Antibody Fv design against human CHCHD7

The starting Fv covers a mostly helical surface of human coiled-coil-helix-coiled-coil-helix domain-containing protein 7 (CHCHD7), where an aromatic patch lies beside a tyrosine-bearing loop and several charged side chains. All structures here are computed, and the effect of each mutation is inferred from those predictions rather than measured.

Target: MPSVTQRLRDPDINPCLSESDASTRCLDENNYDRERCSTYFLRYKNCRRFWNSIVMQRRKNGVKPFMPTAAERDEILRAVGNMPY

Starting design: VH: EVQLVESGAEVKKPGSSVKVSCKASGGTFSDYAISWVRQAPGQGPEWMGGILPIFGTAKYAPKFQGRVTITADDFAGTVYMELSSLRSEDTAMYYCAREDWSKYYYMDVWGKGTTVTVSS VL: QSVLTQPPSVSAAPGQKVTISCSGSSSNIGNYYVSWYQQLPGTAPKLLIYDNNKRPSGIPDRFSGSKSGTSATLGITGLQTGDEANYYCGTWDRSLSAGVVFGGGTKLTVL

Here is the predicted structure of the unmutated complex.
């Protein structure tokens, strides 16, 4: 059975996996010097804020699933126009 | 407002291990890093390592590499530090401290600390 | 010896001012922001200064910080007996043993 950590690698739970992986890669490549990775951290942070706000709005409006599906996420990003993170 | 609470004081024998927990009151660690810092009697603080709970990754000070393990349970809002192969010189106050993981290193909230005493 | 060097003690009378130095290198203070911590007797350290010169909410403006080159300075004016404490500088060190480093501490006595 997948562990709790493996479930957090599920994009329908965390849609920001590529941003998380970019942040972790930067840390590994720079001996954990956070200053050198601040752009990646900001991108991950903005990604989480964006999708959390969508989840909160869908929860408020009774739209399920609260975390949009992969197809819905693609559509939302297209509708926004510019990448929001 | 946010408080960090370490688990209670421990008395341990040389060669054993200790596992200390750190829990945030009223929140999670999603926006924070947690460091473990110890302070032997009459001495300054010494950084042992830290974890980014959101990524589940940890960095250890070289002095403690191989003896310390820092883990997080994001659902429980708890970070753990385990120090193995204890020696008398590991007797110290152990603190968890919070920092914003995406910013420069400073520890804005400290726990009250917990004593680990290693004696035979 | 400690990567960050502080004087072991300083003293001054109530109402006066002191400065506490913290000397490092390009691998730490020269390239990373410095923080300062106050540790009152029997208590945990408390953040006084971050990002070289910024005060968290609740820290009075008689505490100040500065950085020049590879050295940092904590300034305290209007000394009070309640300021008797150990003071520590801290920063990131990017050398092969990369991690957070602290100074050895400065004991402030108010006489």
């Amino acid at each position: 059975m997948p562990s709790v950590t493996q479930r957090l690698r599920d994009p329908d739970i965390n849609p920001c996996l590529s941003e998380s992986d970019a942040s972790t890669r930067c840390l590994d490549e720079n001996n954990y010097d956070r200053e050198r990775c601040s752009t990646y951290f900001l991108r991950y942070k903005n990604c989480r804020r964006f999708w959390n706000s969508i989840v909160m709005q869908r929860r408020k409006n009774g739209v399920k699933p609260f975390m949009p599906t992969a197809a819905e996420r693609d559509e939302i990003l297209r509708a926004v126009g510019n990448m929001p993170y | 407002e946010v408080q960090l609470v370490e688990s209670g004081a421990e008395v341990k024998k040389p060669g054993s291990s200790v596992k200390v927990s750190c829990k945030a009151s009223g929140g999670t660690f999603s926006d924070y890093a947690i460091s473990w810092v110890r302070q032997a009697p009459g001495q300054g603080p010494e950084w042992m390592g830290g974890i980014l709970p959101i990524f589940g990754t940890a960095k250890y000070a070289p002095k403690f590499q191989g003896r310390v393990t820092i883990t997080a349970d994001d659902f429980a809002g708890t970070v753990y530090m385990e120090l193995s192969s204890l020696r008398s010189e590991d007797t110290a106050m152990y603190y968890c401290a919070r920092e914003d993981w995406s910013k420069y290193y400073y520890m804005d909230v400290w726990g009250k600390g917990t004593t680990v005493t290693v004696s035979s | 010896q400690s990567v960050l060097t502080q004087p072991p003690s300083v003293s001054a009378a109530p109402g006066q001012k002191v400065t506490i130095s913290c000397s490092g290198s390009s691998s730490n203070i020269g390239n990373y922001y410095v923080s300062w911590y106050q540790q009152l007797p029997g208590t945990a350290p408390k953040l006084l200064i971050y990002d070289n010169n910024k005060r968290p909410s609740g820290i009075p403006d008689r505490f100040s910080g500065s950085k020049s080159g590879t050295s940092a300075t904590l300034g305290i004016t209007g000394l009070q007996t309640g300021d008797e404490a150990n003071y520590y500088c801290g920063t990131w060190d990017r050398s092969l043993s990369a991690g957070v480093v602290f100074g050895g501490g400065t004991k402030l006595t108010v006489l």

Numbering runs sequentially along each chain. Binder residues are marked VH or VL, and unmarked residues belong to the target.

Initially, VH Phe55 and VH Trp101 share the aromatic patch at Phe41 and Tyr44. VH Glu99 pairs with Arg34, VH Asp100 pairs with Lys45, and VL Trp92 rests against loop residues Tyr32 and Asp33. Each round modifies the incumbent, the best design so far.

Round 1: with VH Asp31Tyr + VH Thr57Phe + VH Glu99Leu + VH Tyr105Glu, predicted binding comes out far weaker than for the starting design, which stays. The variant has no reliable pose. Leucine cannot keep the VH Glu99 salt bridge to Arg34, and the VH Tyr105 side chain that hydrogen-bonds to Arg34 and the Tyr32 backbone is gone. These losses are plausible causes, but no mutation is isolated.

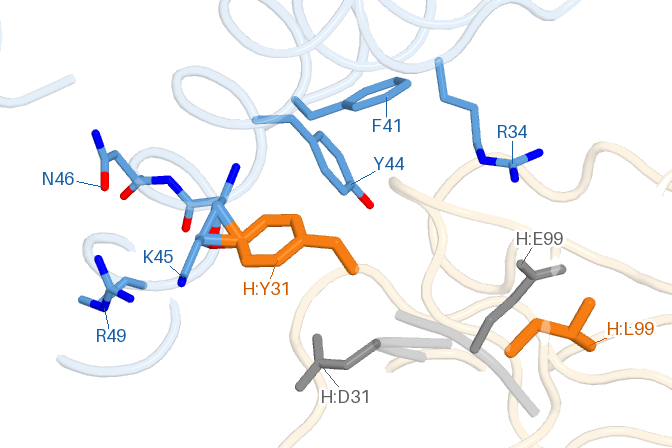
VH Asp31Tyr and VH Glu99Leu with Arg34, Tyr44 and Lys45, showing old side chains in gray, new ones in orange and target residues in blue. Dashes in these pictures mark polar contacts in a single prediction; a bond that most other predictions lack is treated as absent in the text.

Round 2 tries VH Leu52Ile + VH Ile54Met + VL Tyr32Asn + VL Ser97Tyr. Modelled engagement intensifies, and the variant becomes the incumbent. The mutated sites explain little: VH Ile52 only grazes Leu27, VH Met54 sits more loosely on Tyr44, VL Asn32 gives up contacts with Asp33 and Glu35, and VL Tyr97 finds no lasting partner. The gain may arise elsewhere, as VH Thr57 reaches Thr24, the VH Ala58 backbone hydrogen-bonds to Tyr32, and VL Arg94 pairs with Asp33.

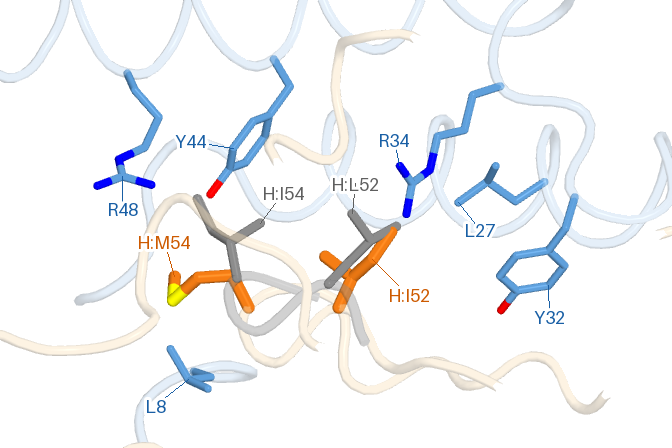
VH Ile54Met and VH Leu52Ile with Leu8, Leu27 and Tyr44.

Round 3: in this binder, VH Asp100Glu + VL Tyr97Ser + VL Ala98Thr is predicted to reduce binding sharply and is dropped. A longer acid might misalign the VH Asp100 salt bridge to Lys45, or threonine might crowd Asn31, which VL Ala98 brushes. Without a dependable model of the complex, both remain guesses.

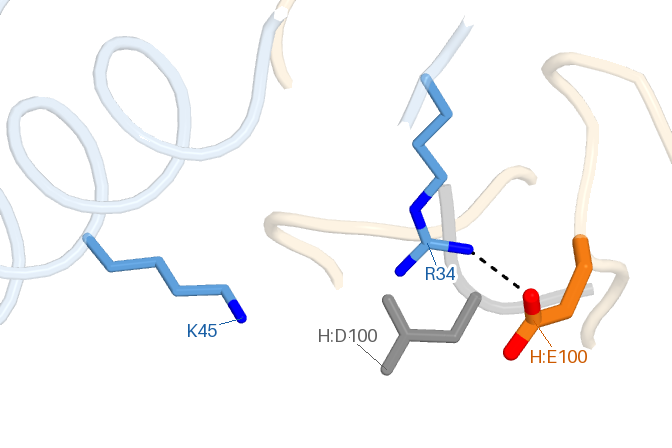
VH Asp100Glu with Arg34 and Lys45.

Round 4: with VH Phe55Ala + VH Lys59His + VL Asn31Lys + VL Arg94Met, computed binding comes out far weaker, so the incumbent stays. The Fv cannot be placed with confidence. Alanine removes a ring spanning Ser20, Ser23, Leu27, Phe41 and Tyr44, histidine may miss the VH Lys59 hydrogen bond to Asn31, and methionine cannot form the VL Arg94 salt bridges to Asp33 and Glu35. Any of these could contribute.

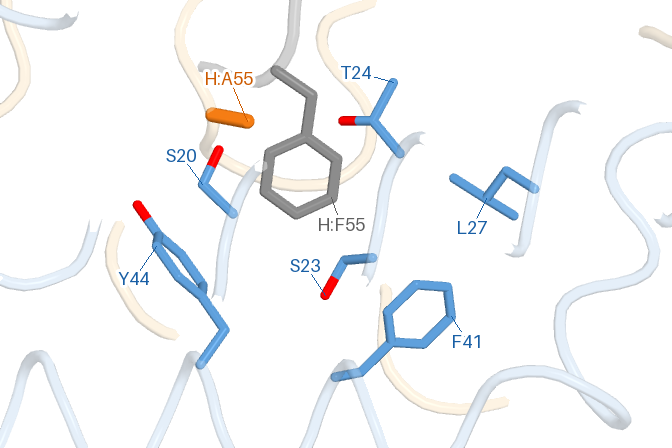
VH Phe55Ala with Ser20, Ser23, Leu27, Phe41 and Tyr44.

Round 5 tries VH Ser30Glu + VH Met54Ile + VH Tyr104Trp + VL Asn32His + VL Tyr97Ser. Predicted engagement intensifies slightly, and all five are kept. The restored VH Ile54 settles against Leu8, a suitable hydrophobic partner. VH Trp104 lies on Glu35 like the tyrosine before it, and VL His32 just reaches Asp33. The other two sites hold no stable contact, and the small gain cannot be assigned to one mutation.

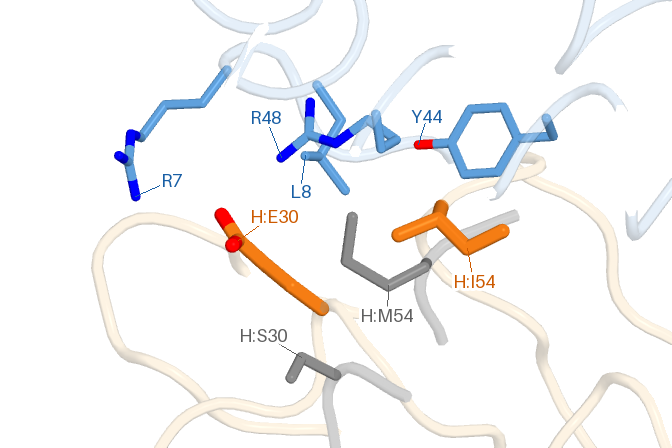
VH Met54Ile and VH Ser30Glu with Arg7, Leu8, Tyr44 and Arg48.

Round 6: VH Trp104Tyr does not appreciably alter predicted binding, so tryptophan stays. Either ring lies against Glu35, suggesting that both aromatics serve this CDR-H3 position.

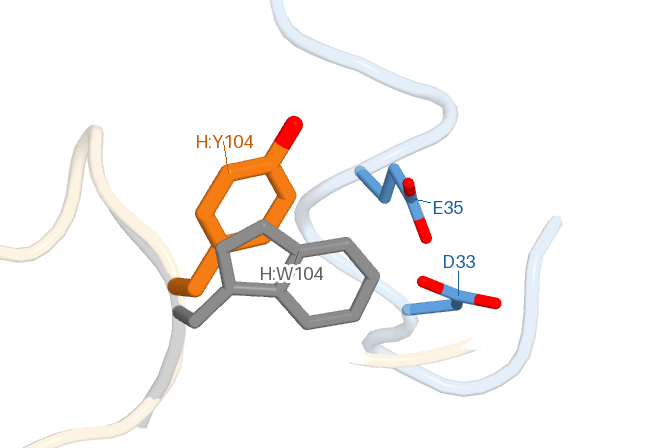
VH Trp104Tyr with Asp33 and Glu35.

Round 7: with VH Glu30Tyr, modelled binding comes out weaker, and glutamate is retained. In the incumbent this CDR-H1 residue has no steady partner. Tyrosine skims Arg7, while VH Phe75 shifts from Arg7 to Met1 and VH Phe55 trades Tyr44 for Leu27. The bulky ring may unsettle the surrounding packing.

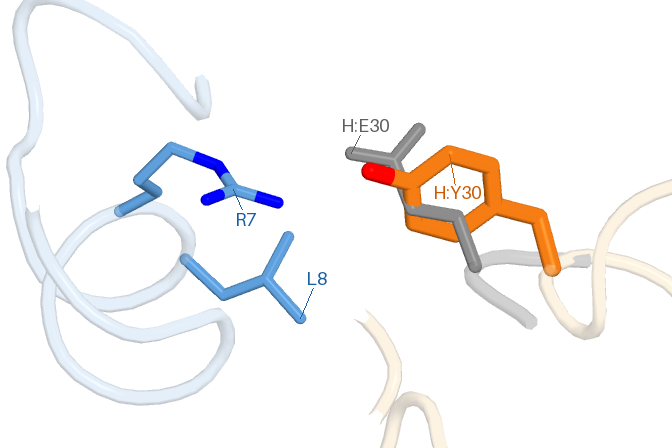
VH Glu30Tyr with Arg7 and Leu8.

Round 8: the VL Asn31His variant's engagement is expected to remain steady, and the incumbent stands. Both side chains only brush Glu35, consistent with a peripheral role for this CDR-L1 site.

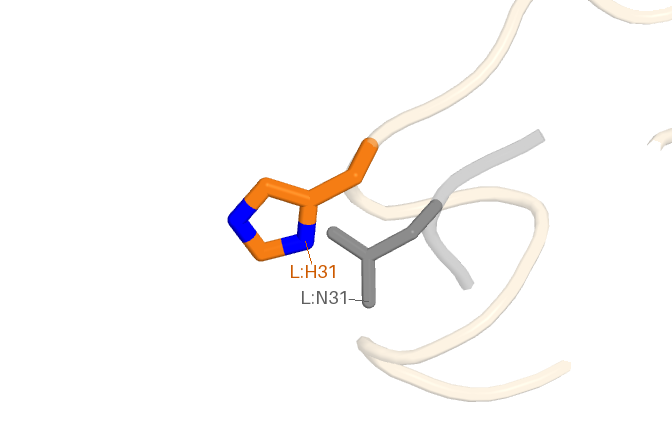
VL Asn31His, with no target residue near enough to draw.

Round 9: VH Asp31Asn + VH Thr57Lys + VH Ala58Lys boosts predicted binding and is carried forward. In CDR-H2, VH Lys57 gives up threonine's hydrogen bond to Tyr32 but lies along Tyr32 and Thr24 and forms a salt bridge with Asp28. Lysine's long stem and charged tip suit that setting and may explain the gain, though the mutation is not tested alone. VH Lys58 loses the backbone hydrogen bond to Tyr32, and VH Asn31 makes no lasting contact. Elsewhere, VH Pro53 and VH Asp74 gain hydrogen bonds to Thr5 and Val4, respectively.

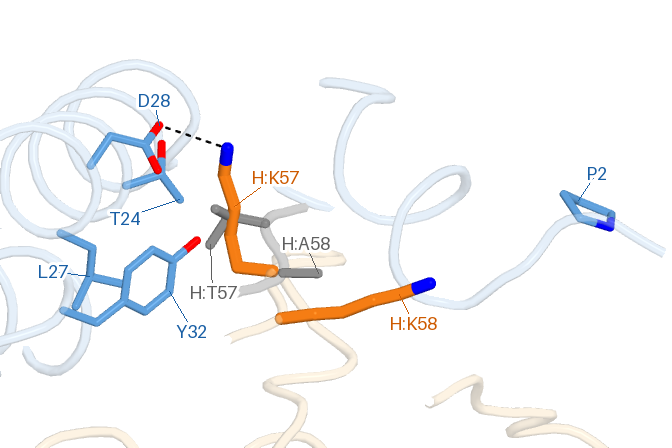
VH Thr57Lys and VH Ala58Lys with Thr24, Asp28 and Tyr32.

Round 10: with VH Glu99Asp, computed binding comes out about equal to that of the incumbent, which stays. The shorter acid still pairs with Arg34, so side-chain length appears flexible here.

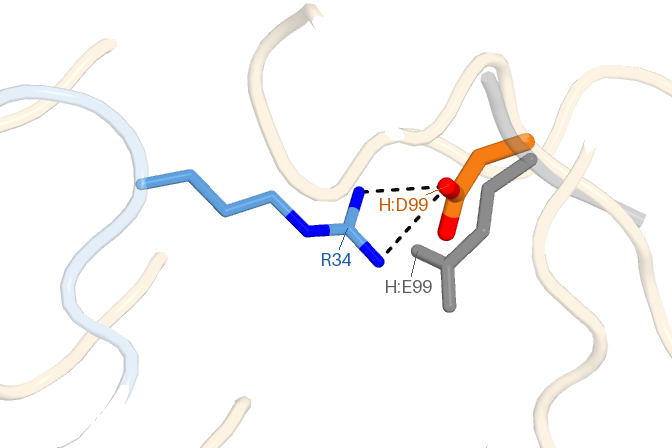
VH Glu99Asp with Arg34.

Round 11: the VH Glu30Ser + VH Gly50Met variant's predicted engagement remains steady, and it is not adopted. Serine loses the salt bridge that VH Glu30 now makes with Arg48, while methionine adds packing against Tyr32 where glycine has none. The effects may cancel, or both may be small.

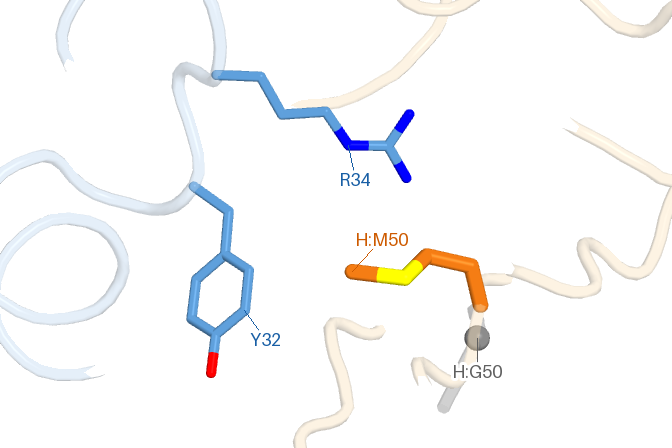
VH Gly50Met with Tyr32 and Arg34.

Round 12: VH Gly50Met + VH Glu99Asp leaves modelled binding about the same, and the incumbent holds. Methionine again meets Tyr32 and aspartate keeps Arg34, while VH Trp104 loses a hydrogen bond to Glu35. The extra packing brings no evident net benefit.

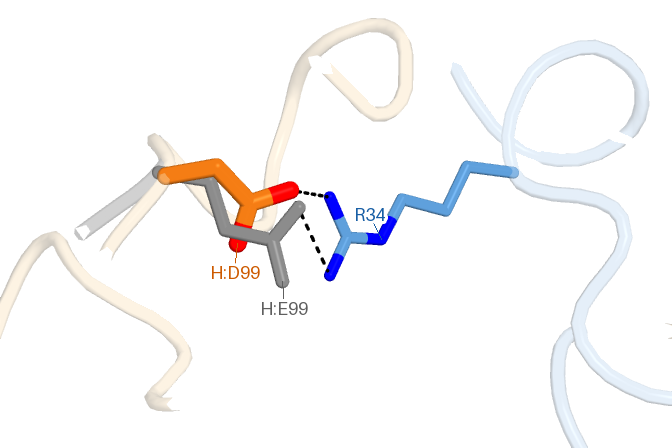
VH Glu99Asp with the target's Arg34.

Round 13: with VL Trp92Ile, predicted binding comes out far weaker, and tryptophan stays. In CDR-L3, its broad ring covers both Tyr32 and Asp33, whereas isoleucine reaches only Asp33. VH Lys57 also slips off Tyr32, and VH Phe55 off Tyr44. This single mutation suggests that the ring helps seat the target loop between the two chains.

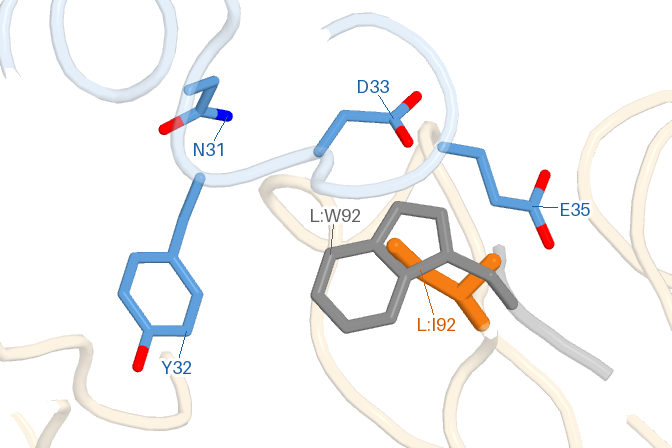
VL Trp92Ile with Asn31, Tyr32, Asp33 and Glu35.

Round 14: the VH Glu30Ser + VH Ser35Asn + VH Glu99Asp variant's engagement is expected to hold level, so the incumbent remains. The Arg34 salt bridge survives, and neither residue at VH position 35 makes steady contact. The Arg48 salt bridge again disappears without clear cost, suggesting it is dispensable.

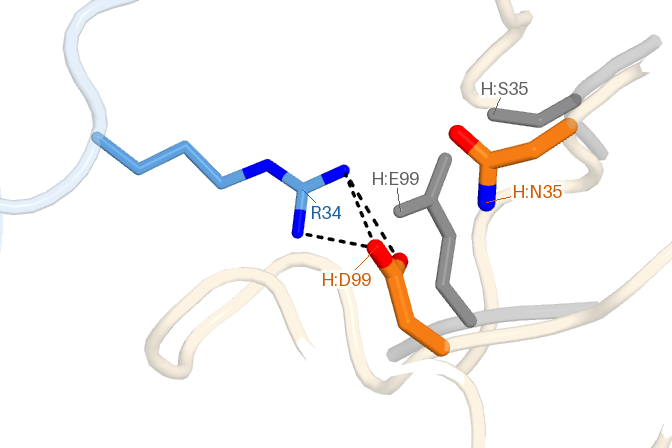
VH Glu99Asp and VH Ser35Asn with Arg34.

The best design overall comes from round 9: VH: EVQLVESGAEVKKPGSSVKVSCKASGGTFENYAISWVRQAPGQGPEWMGGIIPIFGKKKYAPKFQGRVTITADDFAGTVYMELSSLRSEDTAMYYCAREDWSKWYYMDVWGKGTTVTVSS VL: QSVLTQPPSVSAAPGQKVTISCSGSSSNIGNHYVSWYQQLPGTAPKLLIYDNNKRPSGIPDRFSGSKSGTSATLGITGLQTGDEANYYCGTWDRSLSAGVVFGGGTKLTVL

It differs from the start by VH Ser30Glu + VH Asp31Asn + VH Leu52Ile + VH Thr57Lys + VH Ala58Lys + VH Tyr104Trp + VL Tyr32His. Its predicted binding is far stronger than the starting design's, with moderate confidence in the modelled interface.

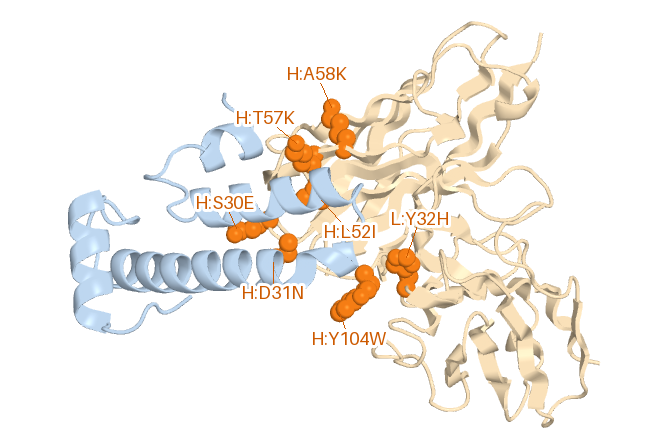
The final complex, with the target pale blue, the binder pale orange and side chains that differ from the start as orange spheres.

Against this target, the predictions favor a binder that encloses Tyr32 and complements the charges around it. The clearest requirement is the large aromatic VL Trp92. Contacts and combined mutations also support a long, positive VH Lys57 toward Asp28, VH Asp100 toward Lys45, and VH Tyr105 plus either acid at VH position 99 against Arg34. VH Phe55 and VH Trp101, the latter never varied, supply rings for the helical surface around Tyr44, and VH position 104 accepts tyrosine or tryptophan. The predictions disfavor isoleucine at VL position 92, tyrosine at VH position 30, and combinations that disturb the central aromatic contacts or the salt bridges to Arg34 and Lys45.